# Designing a minibinder for Xaa-Pro dipeptidase

The target is Xaa-Pro dipeptidase from unclassified Syntrophorhabdus, possibly a single domain of it.

Target sequence: MNRNTYRKRIERCTTMMKAEGCDVLLLTKPSNMYYLTGDGRLCAYAMVTQDGKVGIGVPRTDIEDVRQHACFNHIVGFDDEVGMIHSIAHYFEHFGIQQGTVGLEYTFLTQSMMGIVTHPHAKPKGVAAKDCTHIMSSLRIVKEEKEIDCLRQSALVADAGMKAAIEGIRVGITESQVAAEAEYAMRQARR

Starting binder: DLFELSDPETFRAMLDRWVDRLKERLRAQPLSKASKRSLAGVVMRLAASALIQVARDVHSDVSEAEIFSWVRDGRERAERFIDSQ

Structure prediction before any mutation:
Amino acid sequence: MNRNTYRKRIERCTTMMKAEGCDVLLLTKPSNMYYLTGDGRLCAYAMVTQDGKVGIGVPRTDIEDVRQHACFNHIVGFDDEVGMIHSIAHYFEHFGIQQGTVGLEYTFLTQSMMGIVTHPHAKPKGVAAKDCTHIMSSLRIVKEEKEIDCLRQSALVADAGMKAAIEGIRVGITESQVAAEAEYAMRQARR
Amino acid sequence: DLFELSDPETFRAMLDRWVDRLKERLRAQPLSKASKRSLAGVVMRLAASALIQVARDVHSDVSEAEIFSWVRDGRERAERFIDSQ
Repeated sequence: MNRNTYRKRIERCTTMMKAEGCDVLLLTKPSNMYYLTGDGRLCAYAMVTQDGKVGIGVPRTDIEDVRQHACFNHIVGFDDEVGMIHSIAHYFEHFGIQQGTVGLEYTFLTQSMMGIVTHPHAKPKGVAAKDCTHIMSSLRIVKEEKEIDCLRQSALVADAGMKAAIEGIRVGITESQVAAEAEYAMRQARR
Repeated sequence: DLFELSDPETFRAMLDRWVDRLKERLRAQPLSKASKRSLAGVVMRLAASALIQVARDVHSDVSEAEIFSWVRDGRERAERFIDSQ
């Protein structure tokens, strides 16, 4: 995926944010962070403003790895929960957002993570939290051509492995042999 | 553009096809019910692993817990089929 793909996704995201009255979207769901930034595994959160600015928060030990493959360069590291809270406050200050609405993923957030992202020292008093789960789900309903191609290729590999496993069932075969035949077929299909 | 299956629909369709093919293969083999249940078990564990990998490759919203739930249901269908023979 290239930088133009992520920039176009950000533009579509900001269009929906404006329609919803969402001044900043704070993402913690790995698949949604990946969709907009290129990293969903190492990042703890990503923030997107209505004018398309992106801020990434990451555990300090992972900051260098995220720099190498994420599409956006504003990355803040933290060492612990208190550091994470302060890194969120940094982004609100940096983006100049002291009033309005922060969109959150209410269907994904745990109680603990909700406490962090809405903490008085993270979220400004004048910023209200709102469920904006539907922004990302609406964006991702329609797959891009590259996403469809990736799904087709990944599905072909999975199907090759499962075909080999099922067709290998015969008198005398062991569970280990079935697994080995599937693994071999998937490896060959990925080449 | 046009209609695409959601990830849950796609993954469930893949799993359903694999379960159907598994049933057909098991019916064709002169294996004991115990052997059929054992082999169905490993195939269904491989199905879970395969779907989890697809979800990772495409950065899907589908969770591992959802995949395990669908695989469990598929395994139960295969076991009922084995018992009915």

Every structure and binding outcome here is computed, and none is measured.

## Step 1: p.Leu22Ala, p.Leu26Asn, p.Leu46Ile

How would these binder mutations change the interaction with the target?

Prediction: They would weaken it greatly, so the starting design remains the parent.

In the first helix, positions 22 and 26 largely lose hold of target Ile166 and Ile169. In the second, position 46 leaves target Val178, Ala179 and Ala182 for a patch around Met162, and the binder shifts. Lost hydrophobic packing is a plausible cause, though no single mutation can be blamed.

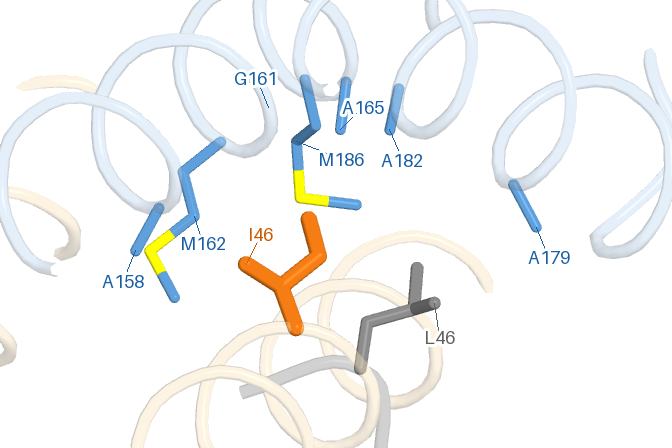
Close-up of p.Leu46Ile near target Met162, Ala179 and Ala182, with the old side chain gray, the new one orange and target residues blue. The close-ups each come from a single predicted structure, whose polar contacts are dashed; some don't hold up in repeat predictions, and the text doesn't count them.

## Step 2: p.Val54Ala

Does binding rise after this mutation?

Prediction: No, it stays about flat, and the parent stands.

Val54, in the second helix, rests against target Ser154, which alanine only grazes. New contacts from the binder's Thr10 and Phe11 to target Leu151 may compensate.

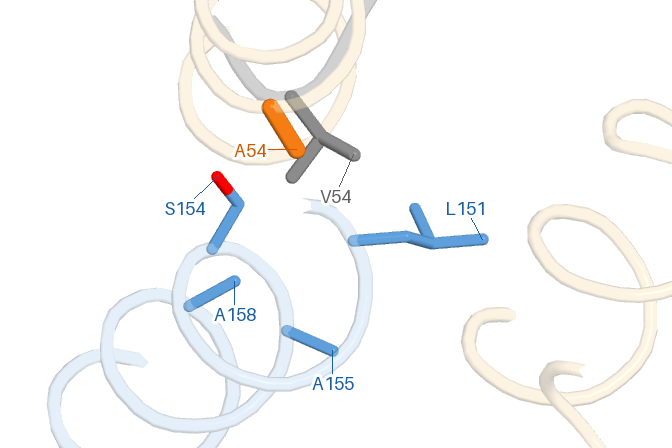
Position 54 in p.Val54Ala, with target Leu151, Ser154, Ala155 and Ala158.

## Step 3: p.Asp61Ser

How does this mutation change binding?

Prediction: It boosts binding, and the variant becomes the parent.

Asp61, in a loop, forms salt bridges with target Lys29 and Arg140 and a hydrogen bond with target Ser31. Serine keeps none of these, so the contacts do not explain the gain.

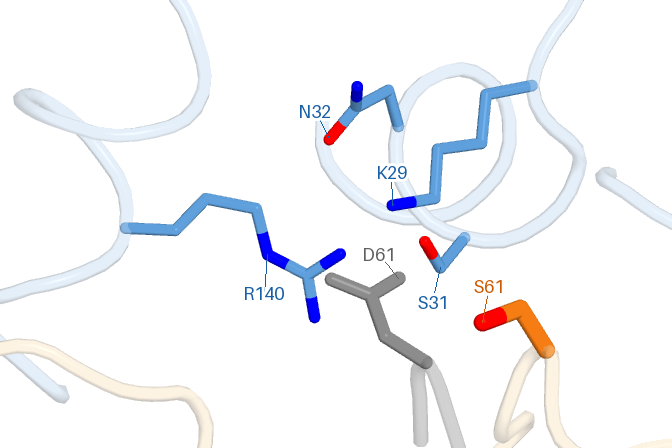
The p.Asp61Ser site beside target Lys29, Ser31 and Arg140.

## Step 4: p.Glu4Arg, p.Thr10Val, p.Arg25Gln

Does this variant weaken or strengthen association with the target?

Prediction: It strengthens it, and all three mutations carry forward.

Unlike the parent's glutamate, Arg4 in the N-terminal loop pairs with target Glu145 and lies against Ile148. In the first helix, Val10 adds a hydrophobic contact with target Leu151, while Gln25 keeps target Ile166 and Ile169 but releases Glu167. The binder's Phe3 also engages target Leu151, and its Asp1 pairs with target Arg152. A better-anchored N-terminus may explain the gain, but the mutations share the credit.

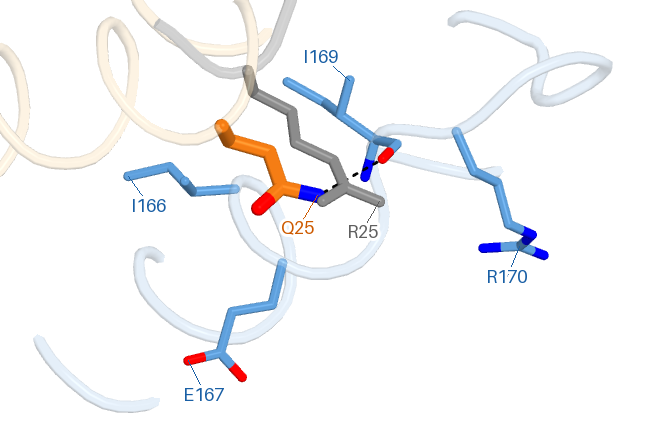
Position 25 in p.Arg25Gln, with target Ile166, Glu167 and Ile169.

## Step 5: p.Phe3Lys, p.Phe11Leu, p.Val54Thr

Is binding impaired by these mutations?

Prediction: Yes, severely, and they are discarded.

Phe3 covers target Leu151, Arg152 and Ala155. Lysine turns instead to target Glu145 and Ile148, which the binder's Arg4 abandons. Leu11 loses a faint touch on target Leu151, and Thr54 hydrogen-bonds to target Ser154. The new polar contacts apparently cannot offset the rearranged N-terminus.

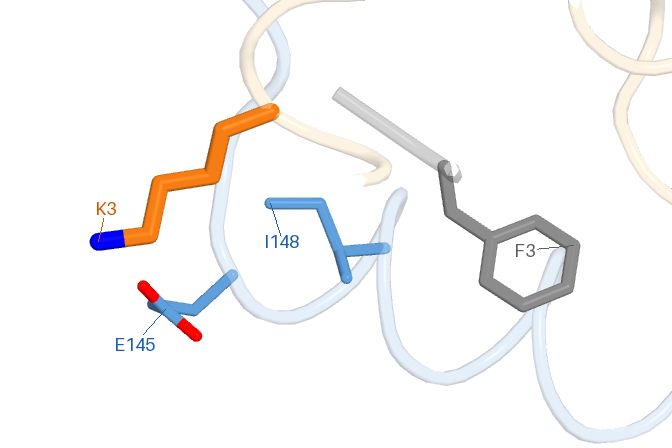
The p.Phe3Lys site near target Glu145 and Ile148, with the old binder laid onto the new pose.

## Step 6: p.Phe3Val

How would this mutation change the interaction?

Prediction: It would weaken it, so Phe3 stays.

Valine gives up the ring's contacts and the backbone hydrogen bond to target Lys143, merely brushing target Ile148. The binder's Asp1 and Arg4 lose their salt bridges too. This lone change suggests that the large ring holds the whole loop in place.

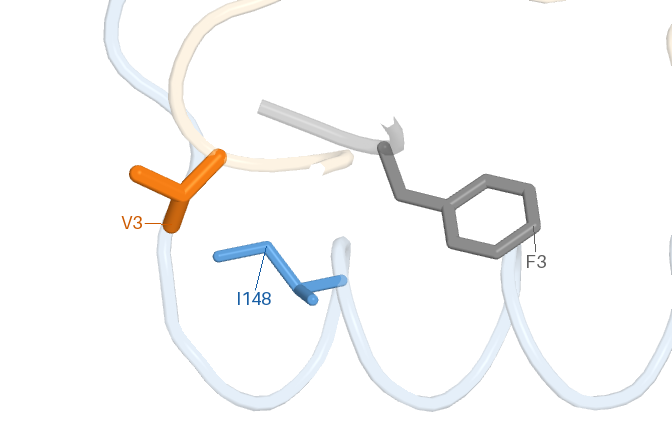
The p.Phe3Val site near target Ile148, with the old binder overlaid on the new pose.

## Step 7: p.Phe3Leu, p.Val54Leu, p.Ser60Leu

Does binding rise after these mutations?

Prediction: No, it falls, and the parent is kept.

Leu3 moves from phenylalanine's site to target Ile148, and the binder's Arg4 again disengages. Leu54 still meets target Ser154, while loop position 60 remains peripheral. The result hints that hydrophobicity alone is insufficient at position 3, though the other mutations may contribute.

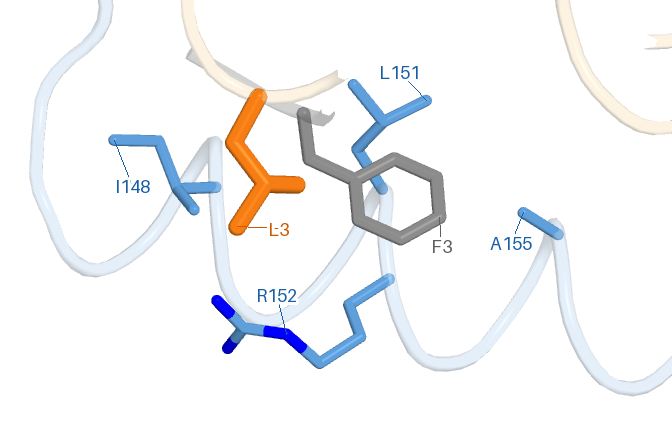
Position 3 in p.Phe3Leu, with target Ile148, Leu151, Arg152 and Ala155.

## Step 8: p.Arg12Gln, p.Gln25Arg, p.Val58Thr

Briefly, what do these mutations do to binding?

Prediction: They leave it much as it is, and none is adopted.

Position 12 stays off the target, Arg25 regains target Glu167, and Thr58 fits against target Cys150 and Leu151 like the similarly shaped valine. This suggests that Gln25 is not the main source of step 4's gain.

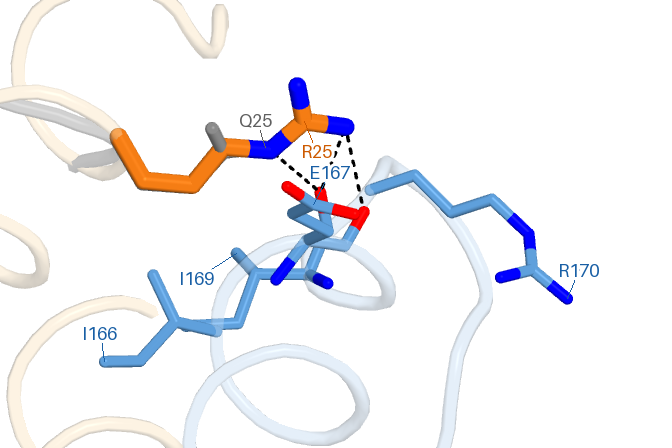
The p.Gln25Arg site beside target Ile166, Glu167 and Ile169.

## Step 9: p.Leu5Phe

Does this variant weaken or strengthen the association?

Prediction: It does neither appreciably, so Leu5 remains.

This loop position hydrogen-bonds to target Lys143 through its backbone, which phenylalanine can do equally well.

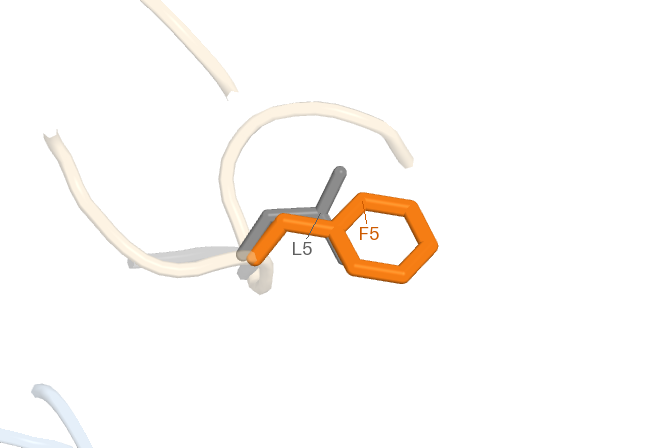
Close-up of p.Leu5Phe, with no target residue near enough to draw.

## Step 10: p.Arg21Gln, p.Leu31Val, p.Arg45Ser

Is binding impaired by these mutations?

Prediction: No, it is roughly preserved, and the parent is unchanged.

Gln21 keeps the contact with target Ile166, and Val31, in the loop between the helices, keeps target Val171. Ser45 loses arginine's salt bridge to target Glu175, which therefore looks dispensable.

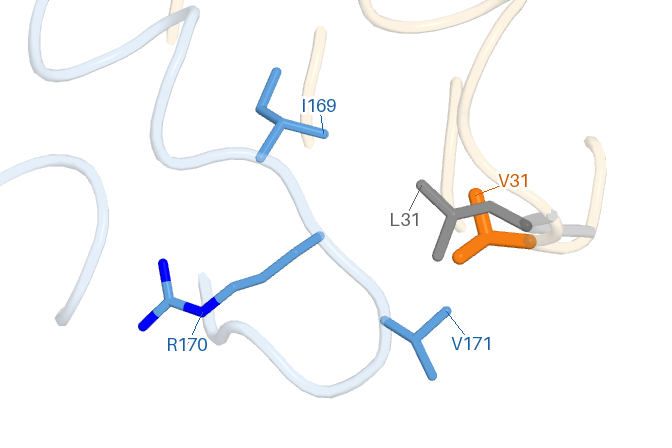
Position 31 in p.Leu31Val, with target Ile169, Arg170 and Val171.

## Step 11: p.Asp7Glu

How would this mutation change the interaction?

Prediction: It likely wouldn't change it, and Asp7 is retained.

The longer acid, in the first helix, trades a salt bridge with target Lys143 for glancing contacts with Lys143 and Leu151. That charge pair seems to contribute little.

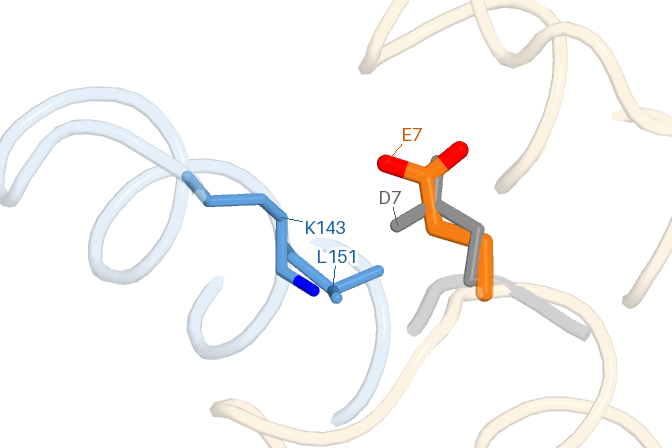
The p.Asp7Glu site beside target Lys143 and Leu151.

## Step 12: p.Gln29Glu

Does binding rise after this mutation?

Prediction: No, it stays about level, and the parent stands.

Both similarly sized side chains lie against target Ile169 and Arg170 from the connecting loop. The added charge forms no salt bridge with that arginine.

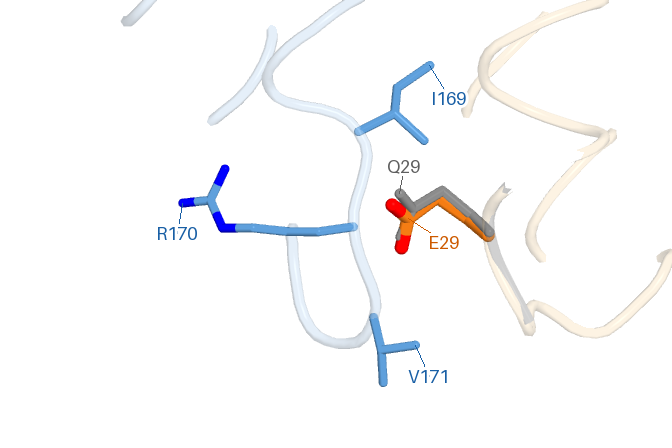
Position 29 in p.Gln29Glu, with target Ile169, Arg170 and Val171.

## Step 13: p.Phe3Pro, p.Leu5Val, p.His59Phe

In short, how do these mutations change binding?

Prediction: They erode it and are dropped.

Pro3 only skims target Ile148, and positions 3 and 5 lose their backbone bonds to target Lys143. Loop residue Phe59 loses histidine's contacts with target Tyr34 and Arg140. Removing Phe3 could suffice, as in step 6, but the effects cannot be separated.

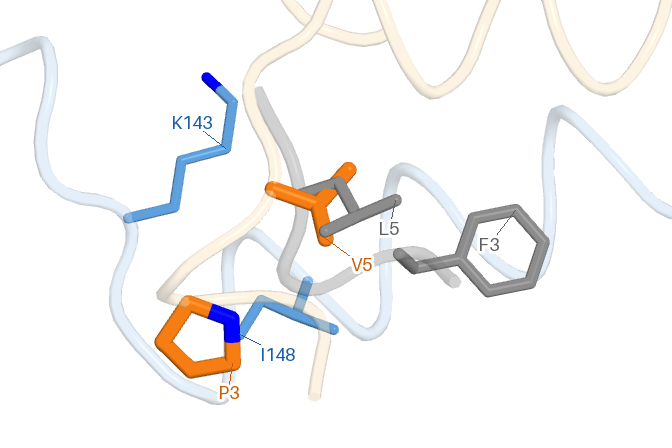
The p.Phe3Pro and p.Leu5Val sites near target Lys143 and Ile148, with the old binder superimposed on the new pose.

## Step 14: p.Trp18Ile

Does this variant weaken or strengthen the association?

Prediction: Neither to any clear degree, so Trp18 stays.

In the first helix, isoleucine keeps target Met162 but loses Ala158 and the hydrogen bond to Asp159. The binder's Leu46 now also reaches target Met162, perhaps making up for the missing ring.

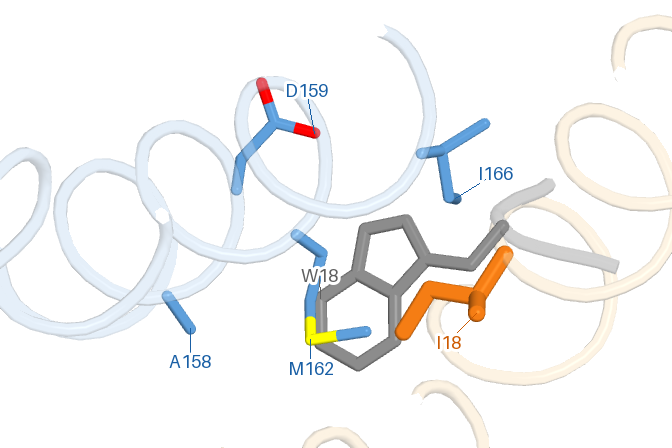
Position 18 in p.Trp18Ile, with target Ala158, Asp159 and Met162.

## Step 15: p.Met14Gln, p.Arg21Pro, p.Ser61Asp

Is binding impaired by these mutations?

Prediction: Yes, heavily, and the parent is kept.

Gln14 swaps a nonpolar contact with target Ala155 for a hydrogen bond to Asp159. Pro21 still touches target Ile166 but may distort the first helix, and the binder's Phe3 loses target Leu151. Asp61 replaces this parent's backbone bond to target Lys29 with a salt bridge, undoing step 3's mutation. Any of the three could contribute.

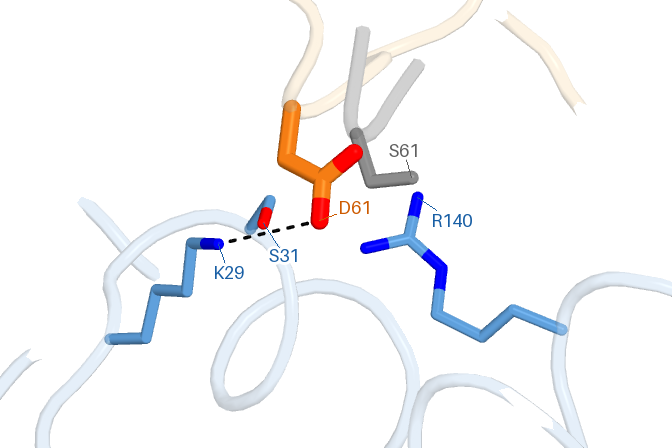
The p.Ser61Asp site beside target Lys29, Ser31 and Arg140.

## Step 16: p.Arg21Leu, p.Gln53Glu, p.Asp57Glu

How would these mutations change the interaction?

Prediction: They would likely make little difference, and none carries forward.

Leu21 keeps target Ile166 and adds Lys163. In the second helix, position 53 stays marginal, while Glu57 keeps the hydrogen bond to target Ser154 and gains a salt bridge to Arg190. Extra contacts need not add predicted affinity.

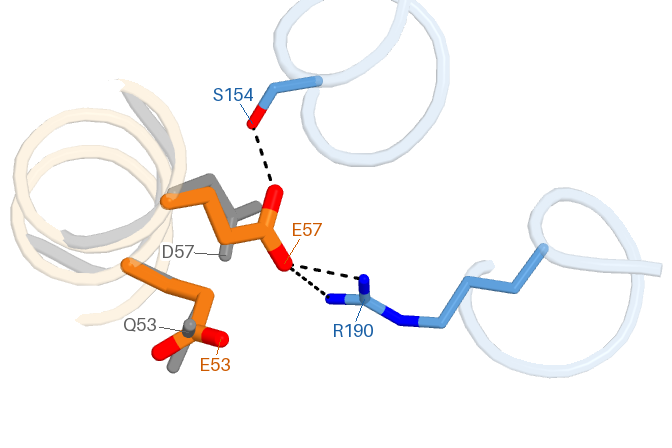
The p.Asp57Glu and p.Gln53Glu sites near target Ser154 and Arg190.

## Step 17: p.Asp7Tyr, p.Leu39Pro, p.Val42Ala

Does binding rise after these mutations?

Prediction: No, it falls sharply, and they are rejected.

Tyr7 replaces a salt bridge with packing against target Lys143 and Leu151. In the second helix, Pro39 keeps target Ile169 but loses Ile173, while Ala42 offers less bulk to target Glu175 and Val178. The binder's Pro30 also leaves target Val171. Helix distortion by proline is a plausible but unisolated cause.

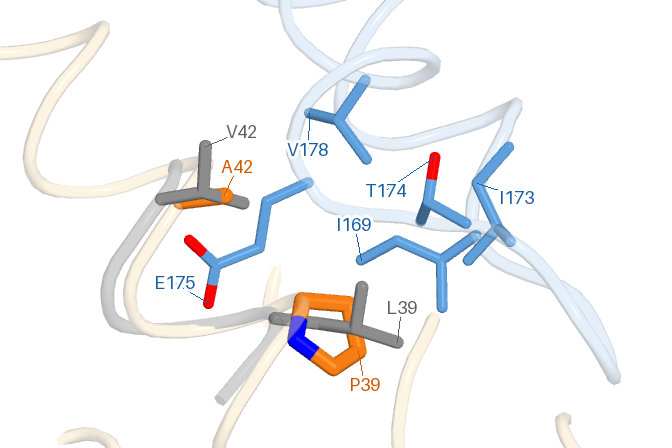
The p.Leu39Pro and p.Val42Ala sites near target Ile169, Ile173, Glu175 and Val178.

## The resulting design

The best design comes from step 4 and carries p.Glu4Arg, p.Thr10Val, p.Arg25Gln and p.Asp61Ser. It is predicted to bind far better than the starting design, with a confidently modelled interface.

Final binder: DLFRLSDPEVFRAMLDRWVDRLKEQLRAQPLSKASKRSLAGVVMRLAASALIQVARDVHSSVSEAEIFSWVRDGRERAERFIDSQ

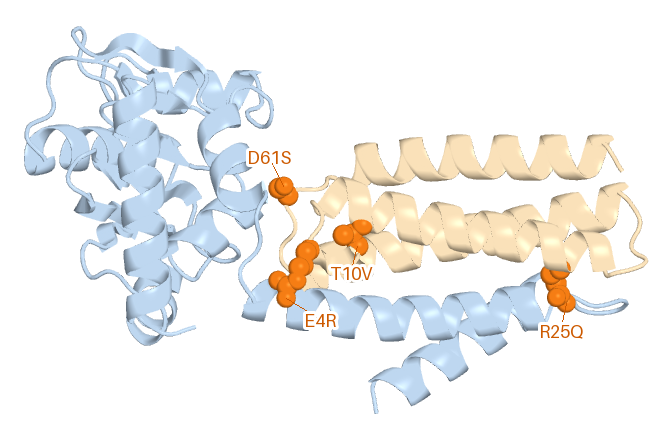
The whole final complex, with the target pale blue, the binder pale orange and side chains that differ from the start as orange spheres.

## What this target wants

The predictions favor phenylalanine at binder position 3, over target Leu151, Arg152 and Ala155, and serine over aspartate at 61. Arg4 facing target Glu145 and Val10 against target Leu151 are supported as part of a group.

Grouped mutations also suggest keeping the binder's hydrophobic face: Met14 on target Ala155, Leu22 and Leu26 on target Ile166 and Ile169, and Leu39, Val42 and Leu46 along the target's stretch from Ile169 to Ala182. Binder positions 5, 7, 18, 29 and 54 each tolerate a lone substitution.

The predictions argue against replacing Phe3, putting proline in either helix, or giving up hydrophobic packing, and they show little reward for adding salt bridges alone.